Adenosylcobinamide kinase is an enzyme of vitamin B12 metabolism, and the target here is a version from the Bacillaceae, possibly a single domain of it. Its site combines helices, strands and loops, with exposed hydrophobic side chains lying among charged ones. The binder is a nanobody of 113 residues, and both chains are numbered sequentially.

Target: MQLVIGGAFSGKRNVVKNRHPGKLAWISAYDGRAVTEWKSCWDENATLVLEGWEKWLEDAIIQENDDEAVRKTLRNHFHYLMKEEQMRGEEVVLVMLEMGRGIVPMDSHYRRVRDLSGWVAQDAASLAREVHYVWHGVSERMK

Starting nanobody: QVQLQESGGGLVQAGGSLRLSCAASGNSSSRYLMGWYRQAPGKEREFVAAIDKFGSTNYADSVKGRFTISRDNAKNTVYLQMNSLKPEDTAVYYCASAEGLYWGQGTQVTVSS

At the outset, the binder's CDR1 lies against target Tyr30, CDR2 reaches target Glu58 and Tyr110, and CDR3 meets target Lys12 and Arg13. All three loops and part of the framework surround target Phe9. Every structure and outcome described here is computed, and none has been checked by experiment. Each trial mutates the best design so far, called the template, and is compared with it.

The first trial examines Tyr32→Lys with Gly100→Asn. Predicted binding is diminished. Tyr32 rests on target Tyr30, Glu54 and Lys55, whereas Lys32 forms a salt bridge with target Glu140 in a different pose. Position 100 trades a faint contact with target Phe9 for one with target Arg101. Losing the aromatic ring may be what dislodges the binder, although the two mutations cannot be separated.

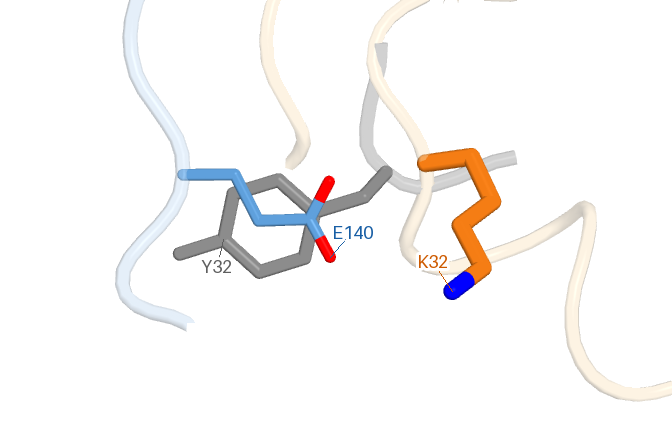
Tyr32→Lys near target Glu140, with the old binder laid onto the new pose; in close-ups the old side chain is gray, the new one orange and target residues blue. In every panel, a dashed line is a polar contact in that particular model; the text goes by what most predictions agree on, which may be fewer bonds.

With Glu99→Val in place, the binder is predicted to fall far short of the template. In CDR3, Glu99 forms a salt bridge with target Lys12 and a hydrogen bond to the backbone of target Phe9. Valine's side chain can make neither, which probably explains why the variant finds no reliable binding position.

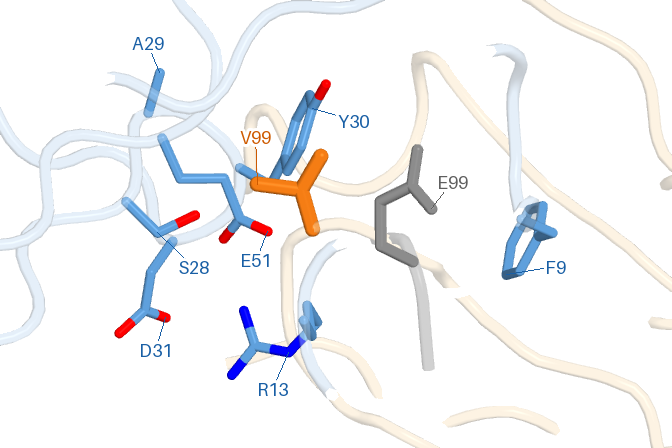
Glu99→Val laid onto the earlier pose, with target Phe9, Arg13 and Tyr30.

The Ser56→Ala and Leu101→Ala mutations boost predicted affinity. In CDR2, Ser56 only grazes the target, while Ala56 settles against target Val104 and Tyr110, a surface that plausibly suits a methyl group better than a hydroxyl. The neighboring binder residue, Thr57, gains a backbone-to-backbone hydrogen bond with target Ile103. Ala101 gives up most of leucine's contact with target Arg13 and Asp31, and binder Leu33 leaves target Ala8. The gain belongs to the pair, and both enter the template.

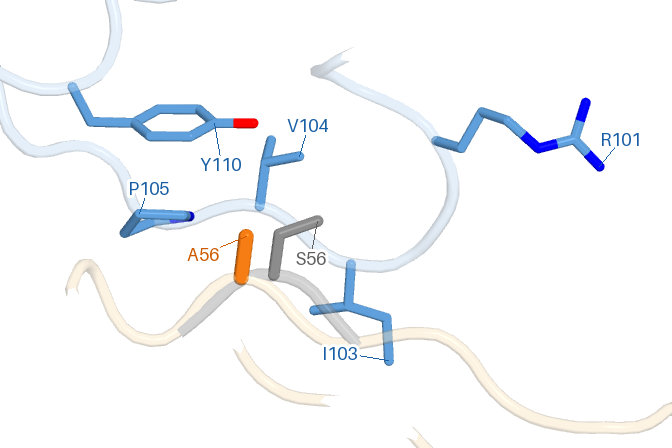
Ser56→Ala beside target Ile103, Val104 and Tyr110.

Next, Thr57→Lys is examined with Ala96→Pro. Predicted binding is greatly diminished, and no dependable pose emerges. In the template, Thr57 bonds to the backbone of target Ile103, and Ala96 lightly touches target Phe9. Proline lacks a backbone NH and could distort the base of CDR3, but lysine may also contribute.

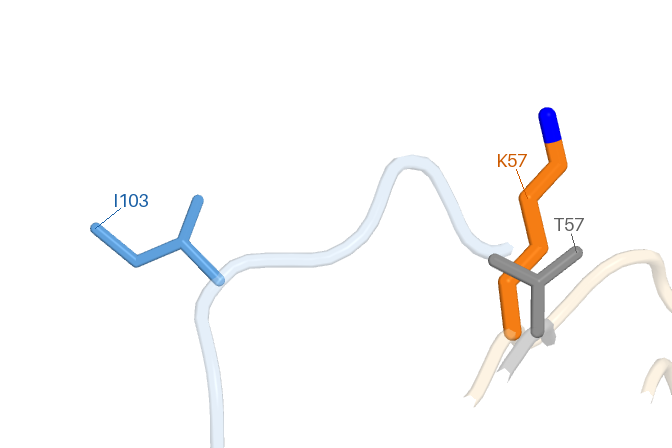
Thr57→Lys with target Ile103.

With Tyr32→Gly and Gly35→Met in place, the binder is expected to underperform the template badly. No convincing complex forms. Glycine removes the ring that lies on target Tyr30, Glu54 and Lys55, along with its hydrogen bond to target Glu58. Methionine adds bulk where Gly35 just reaches target Phe9. Either a cavity or crowding could be responsible.

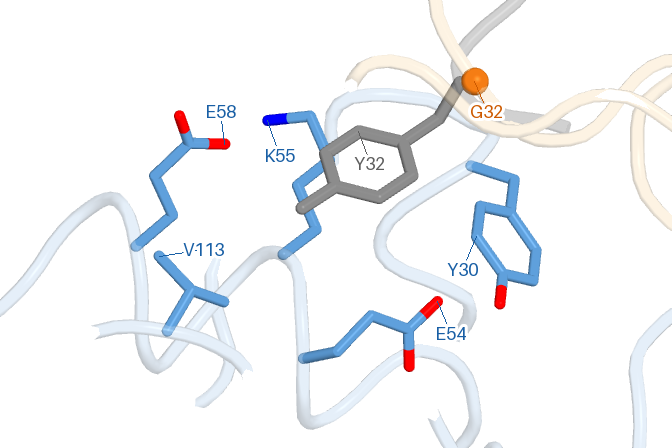
Tyr32→Gly laid onto the earlier pose, with target Tyr30, Glu54, Lys55 and Glu58.

The Thr57→Lys and Ala101→Trp mutations severely compromise predicted affinity. Lys57 keeps the backbone bond to target Ile103, and Trp101 spreads over target Arg13 and Lys17, but binder Ala98 loses contact with target Tyr30. The large ring may pull CDR3 out of place. However, Lys57 has now appeared in two poor variants, so tryptophan cannot take the blame alone.

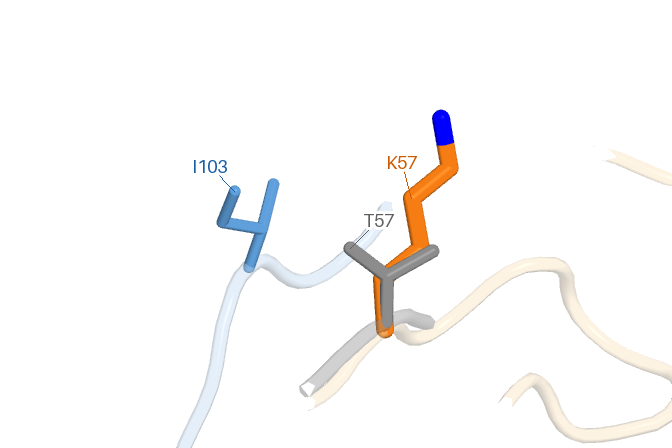
Thr57→Lys next to target Ile103.

Here Ser30→Gly and Ala98→Ser are examined. Modelled binding is diminished. Gly30 retains the backbone bond to target Tyr30, and Ser98 stays against that residue while gaining a hydrogen bond from its backbone to target Arg13. The contacts do not explain the loss, though glycine's flexibility is one possible cost.

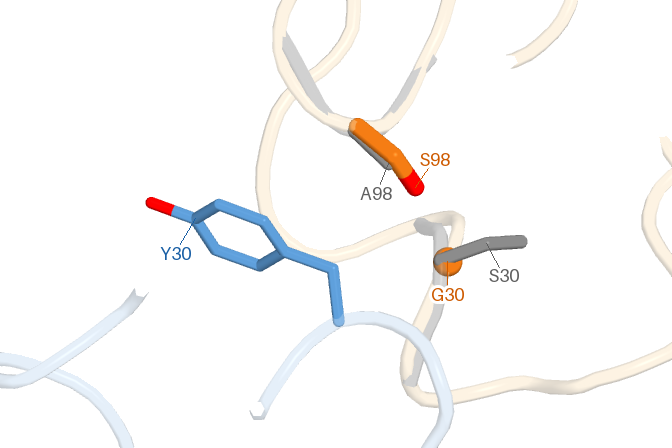
Ser30→Gly and Ala98→Ser around target Tyr30.

With Leu33→Tyr and Asn58→Thr in place, the model ranks the binder far below the template. Leu33 of CDR1 sits among target Phe9, Tyr30 and Leu97. Tyrosine keeps these partners, adds target Ala8 and hydrogen bonds to target Glu54, while position 58 remains marginal. Yet binder Tyr32, Lys53 and Phe54 lose their packing against target Glu54, Glu58 and Met99, respectively. The larger ring seems to gain contacts at its neighbors' expense.

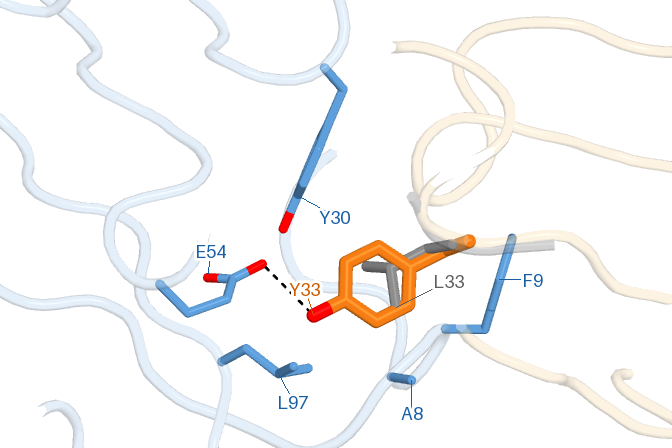
Leu33→Tyr among target Ala8, Phe9, Tyr30, Glu54 and Leu97.

The Tyr32→Phe and Lys53→Arg mutations sharply reduce predicted affinity. Phe32 preserves the ring contacts but has no hydroxyl to bond with target Glu58. Arg53 keeps the salt bridge to that glutamate but no longer lies against it as lysine does. Both substitutions are conservative, yet both loosen the hold on one target residue, which may account for the drop.

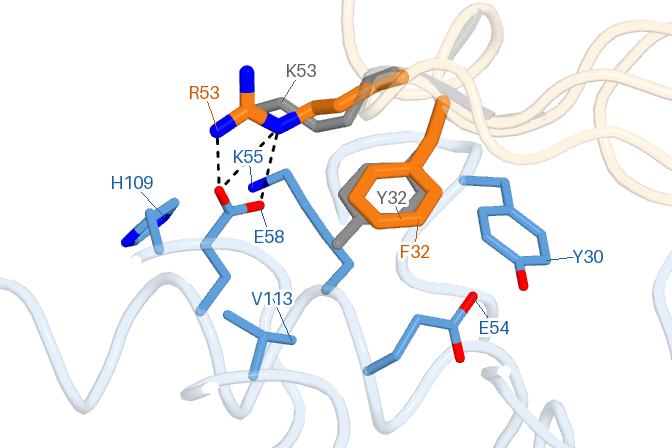
Tyr32→Phe and Lys53→Arg with target Tyr30, Glu54, Lys55 and Glu58.

Here Ser30→Ala is examined alone. Predicted binding is essentially unaffected. The bond to target Tyr30 runs between backbones and survives, so the serine hydroxyl appears dispensable. Binder Asn27 gains a hydrogen bond to the same target backbone without evident benefit, and the template keeps serine.

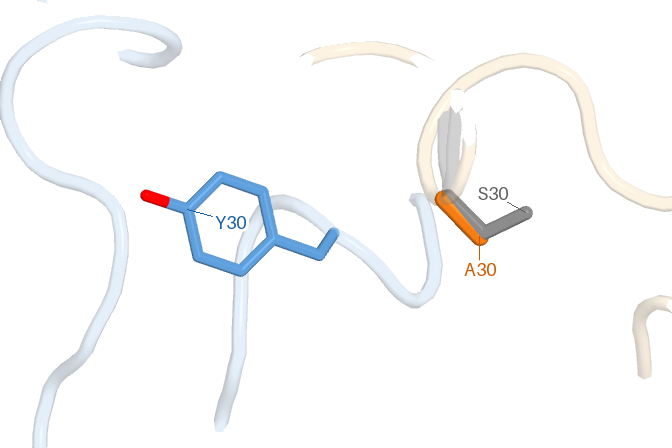
Ser30→Ala beside target Tyr30.

With Phe54→Lys and Ala98→Tyr in place, the binder is predicted to trail the template by a wide margin. It has no trustworthy pose. Phe54 of CDR2 covers target Glu58, Met99, His109 and Tyr110, a largely nonpolar and aromatic patch that probably suits lysine poorly. Tyrosine may also be too large for the space Ala98 occupies against target Tyr30.

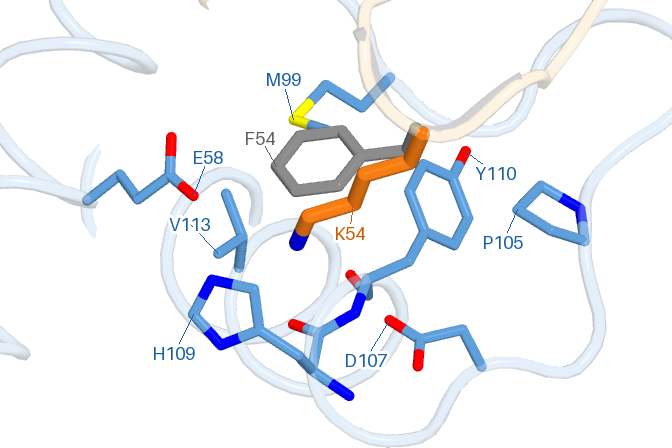
Phe54→Lys laid onto the earlier pose, with target Glu58, Met99, His109 and Tyr110.

The Tyr32→Trp mutation boosts predicted affinity. Tryptophan keeps tyrosine's contacts with target Tyr30, Glu54 and Lys55 and still hydrogen bonds to target Glu58, while its larger ring reaches target Leu97 and Met99. Nearby, binder Leu33 exchanges target Leu97 for Ala8, binder Ala96 closes on target Phe9, and binder Glu99 leaves target Ala8. The likely advantage is broader hydrophobic cover with a hydrogen bond donor retained, a combination that lysine, glycine and phenylalanine lack. Trp32 joins the template.

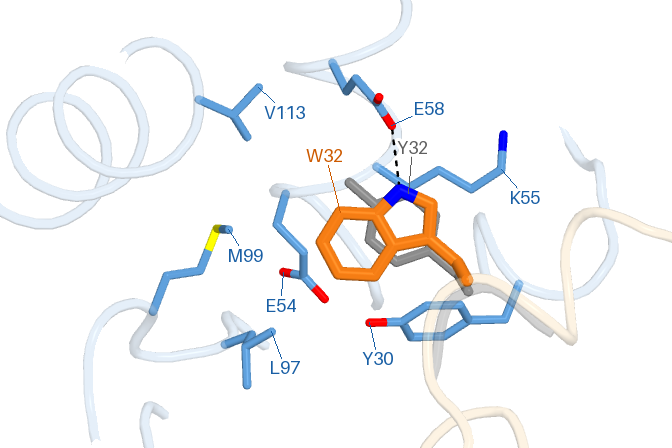
Tyr32→Trp among target Tyr30, Glu54, Lys55, Glu58, Leu97 and Met99.

Now Leu33→Tyr is examined by itself. Predicted binding is greatly diminished. Tyr33 keeps leucine's partners, reaches target Leu97 and hydrogen bonds to target Tyr30. However, binder Trp32 loses target Leu97, and binder Phe54 loses target Val113. Tyrosine alone is therefore enough to cause a large loss, again apparently by displacing its neighbors.

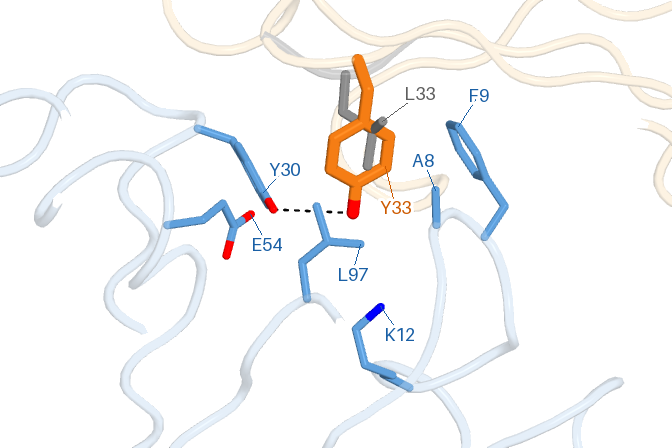
Leu33→Tyr with target Ala8, Phe9, Tyr30 and Leu97.

With Ser30→Ala in place alongside Trp32, the binder appears in the model to match the template. As before, the backbone bond to target Tyr30 persists, and binder Asn27 adds another hydrogen bond to that residue. Serine is again retained.

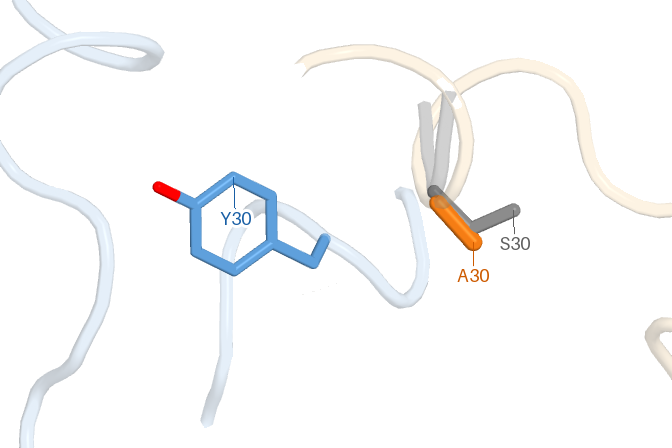
Ser30→Ala next to target Tyr30.

The Glu99→Asp and Gly100→Ala mutations raise predicted affinity. Unlike valine, Asp99 keeps the salt bridge with target Lys12 and the bond to the backbone of target Phe9. It loses packing against target Arg13 and lies near target Glu51, a potentially repulsive neighbor. Ala100 lays a methyl group against target Phe9, which glycine only brushes, and binder Leu33 regains target Leu97. Closer packing may outweigh the repulsion, but neither mutation is tested alone. Both are kept.

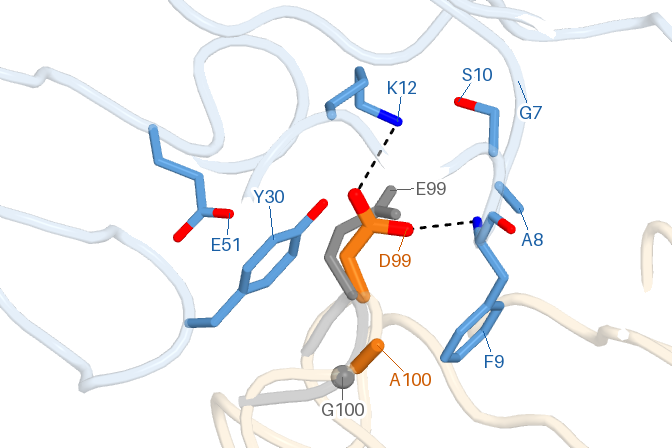
Glu99→Asp and Gly100→Ala with target Phe9, Lys12 and Glu51.

This variant is the best design overall, carrying Tyr32→Trp, Ser56→Ala, Glu99→Asp, Gly100→Ala and Leu101→Ala. It is predicted to bind far better than the starting nanobody, and its interface is modelled with confidence.

Final nanobody: QVQLQESGGGLVQAGGSLRLSCAASGNSSSRWLMGWYRQAPGKEREFVAAIDKFGATNYADSVKGRFTISRDNAKNTVYLQMNSLKPEDTAVYYCASADAAYWGQGTQVTVSS

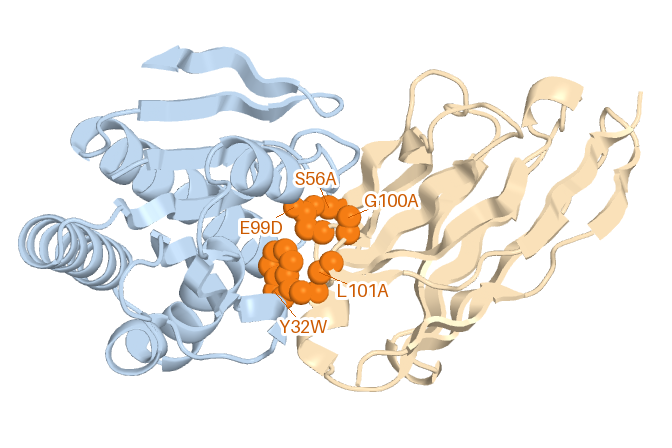
The final complex, with the target pale blue, the binder pale orange and side chains that differ from the start as orange spheres.

For this target, the predictions favor close hydrophobic packing secured by a few polar bonds. Target Phe9 is enclosed by binder Leu33, Tyr37, Phe47 and alanines 50, 96 and 100. Binder position 32 does best with a large aromatic hydrogen bond donor, tryptophan, spanning target Tyr30, Leu97 and Met99 and bonding to target Glu58. Binder Lys53 pairs with the same glutamate, and binder Phe54 covers the patch around target Tyr110. Position 99 of the binder favors an acid facing target Lys12. The best design keeps binder positions 56, 98 and 101 small, while binder positions 30 and 57 bond through their backbones, with serine or alanine serving equally at 30.

The clearest substitutions to avoid in the binder, each predicted to be very costly on its own, are tyrosine at 33 and valine at 99. Paired mutations also counsel caution over removing the ring or donor at 32, replacing Lys53 or Phe54, placing lysine at 57 or proline at 96, and adding bulk at 35, 98 or 101. A larger side chain is favored where it reaches new surface while leaving the hold on the surrounding target residues largely intact.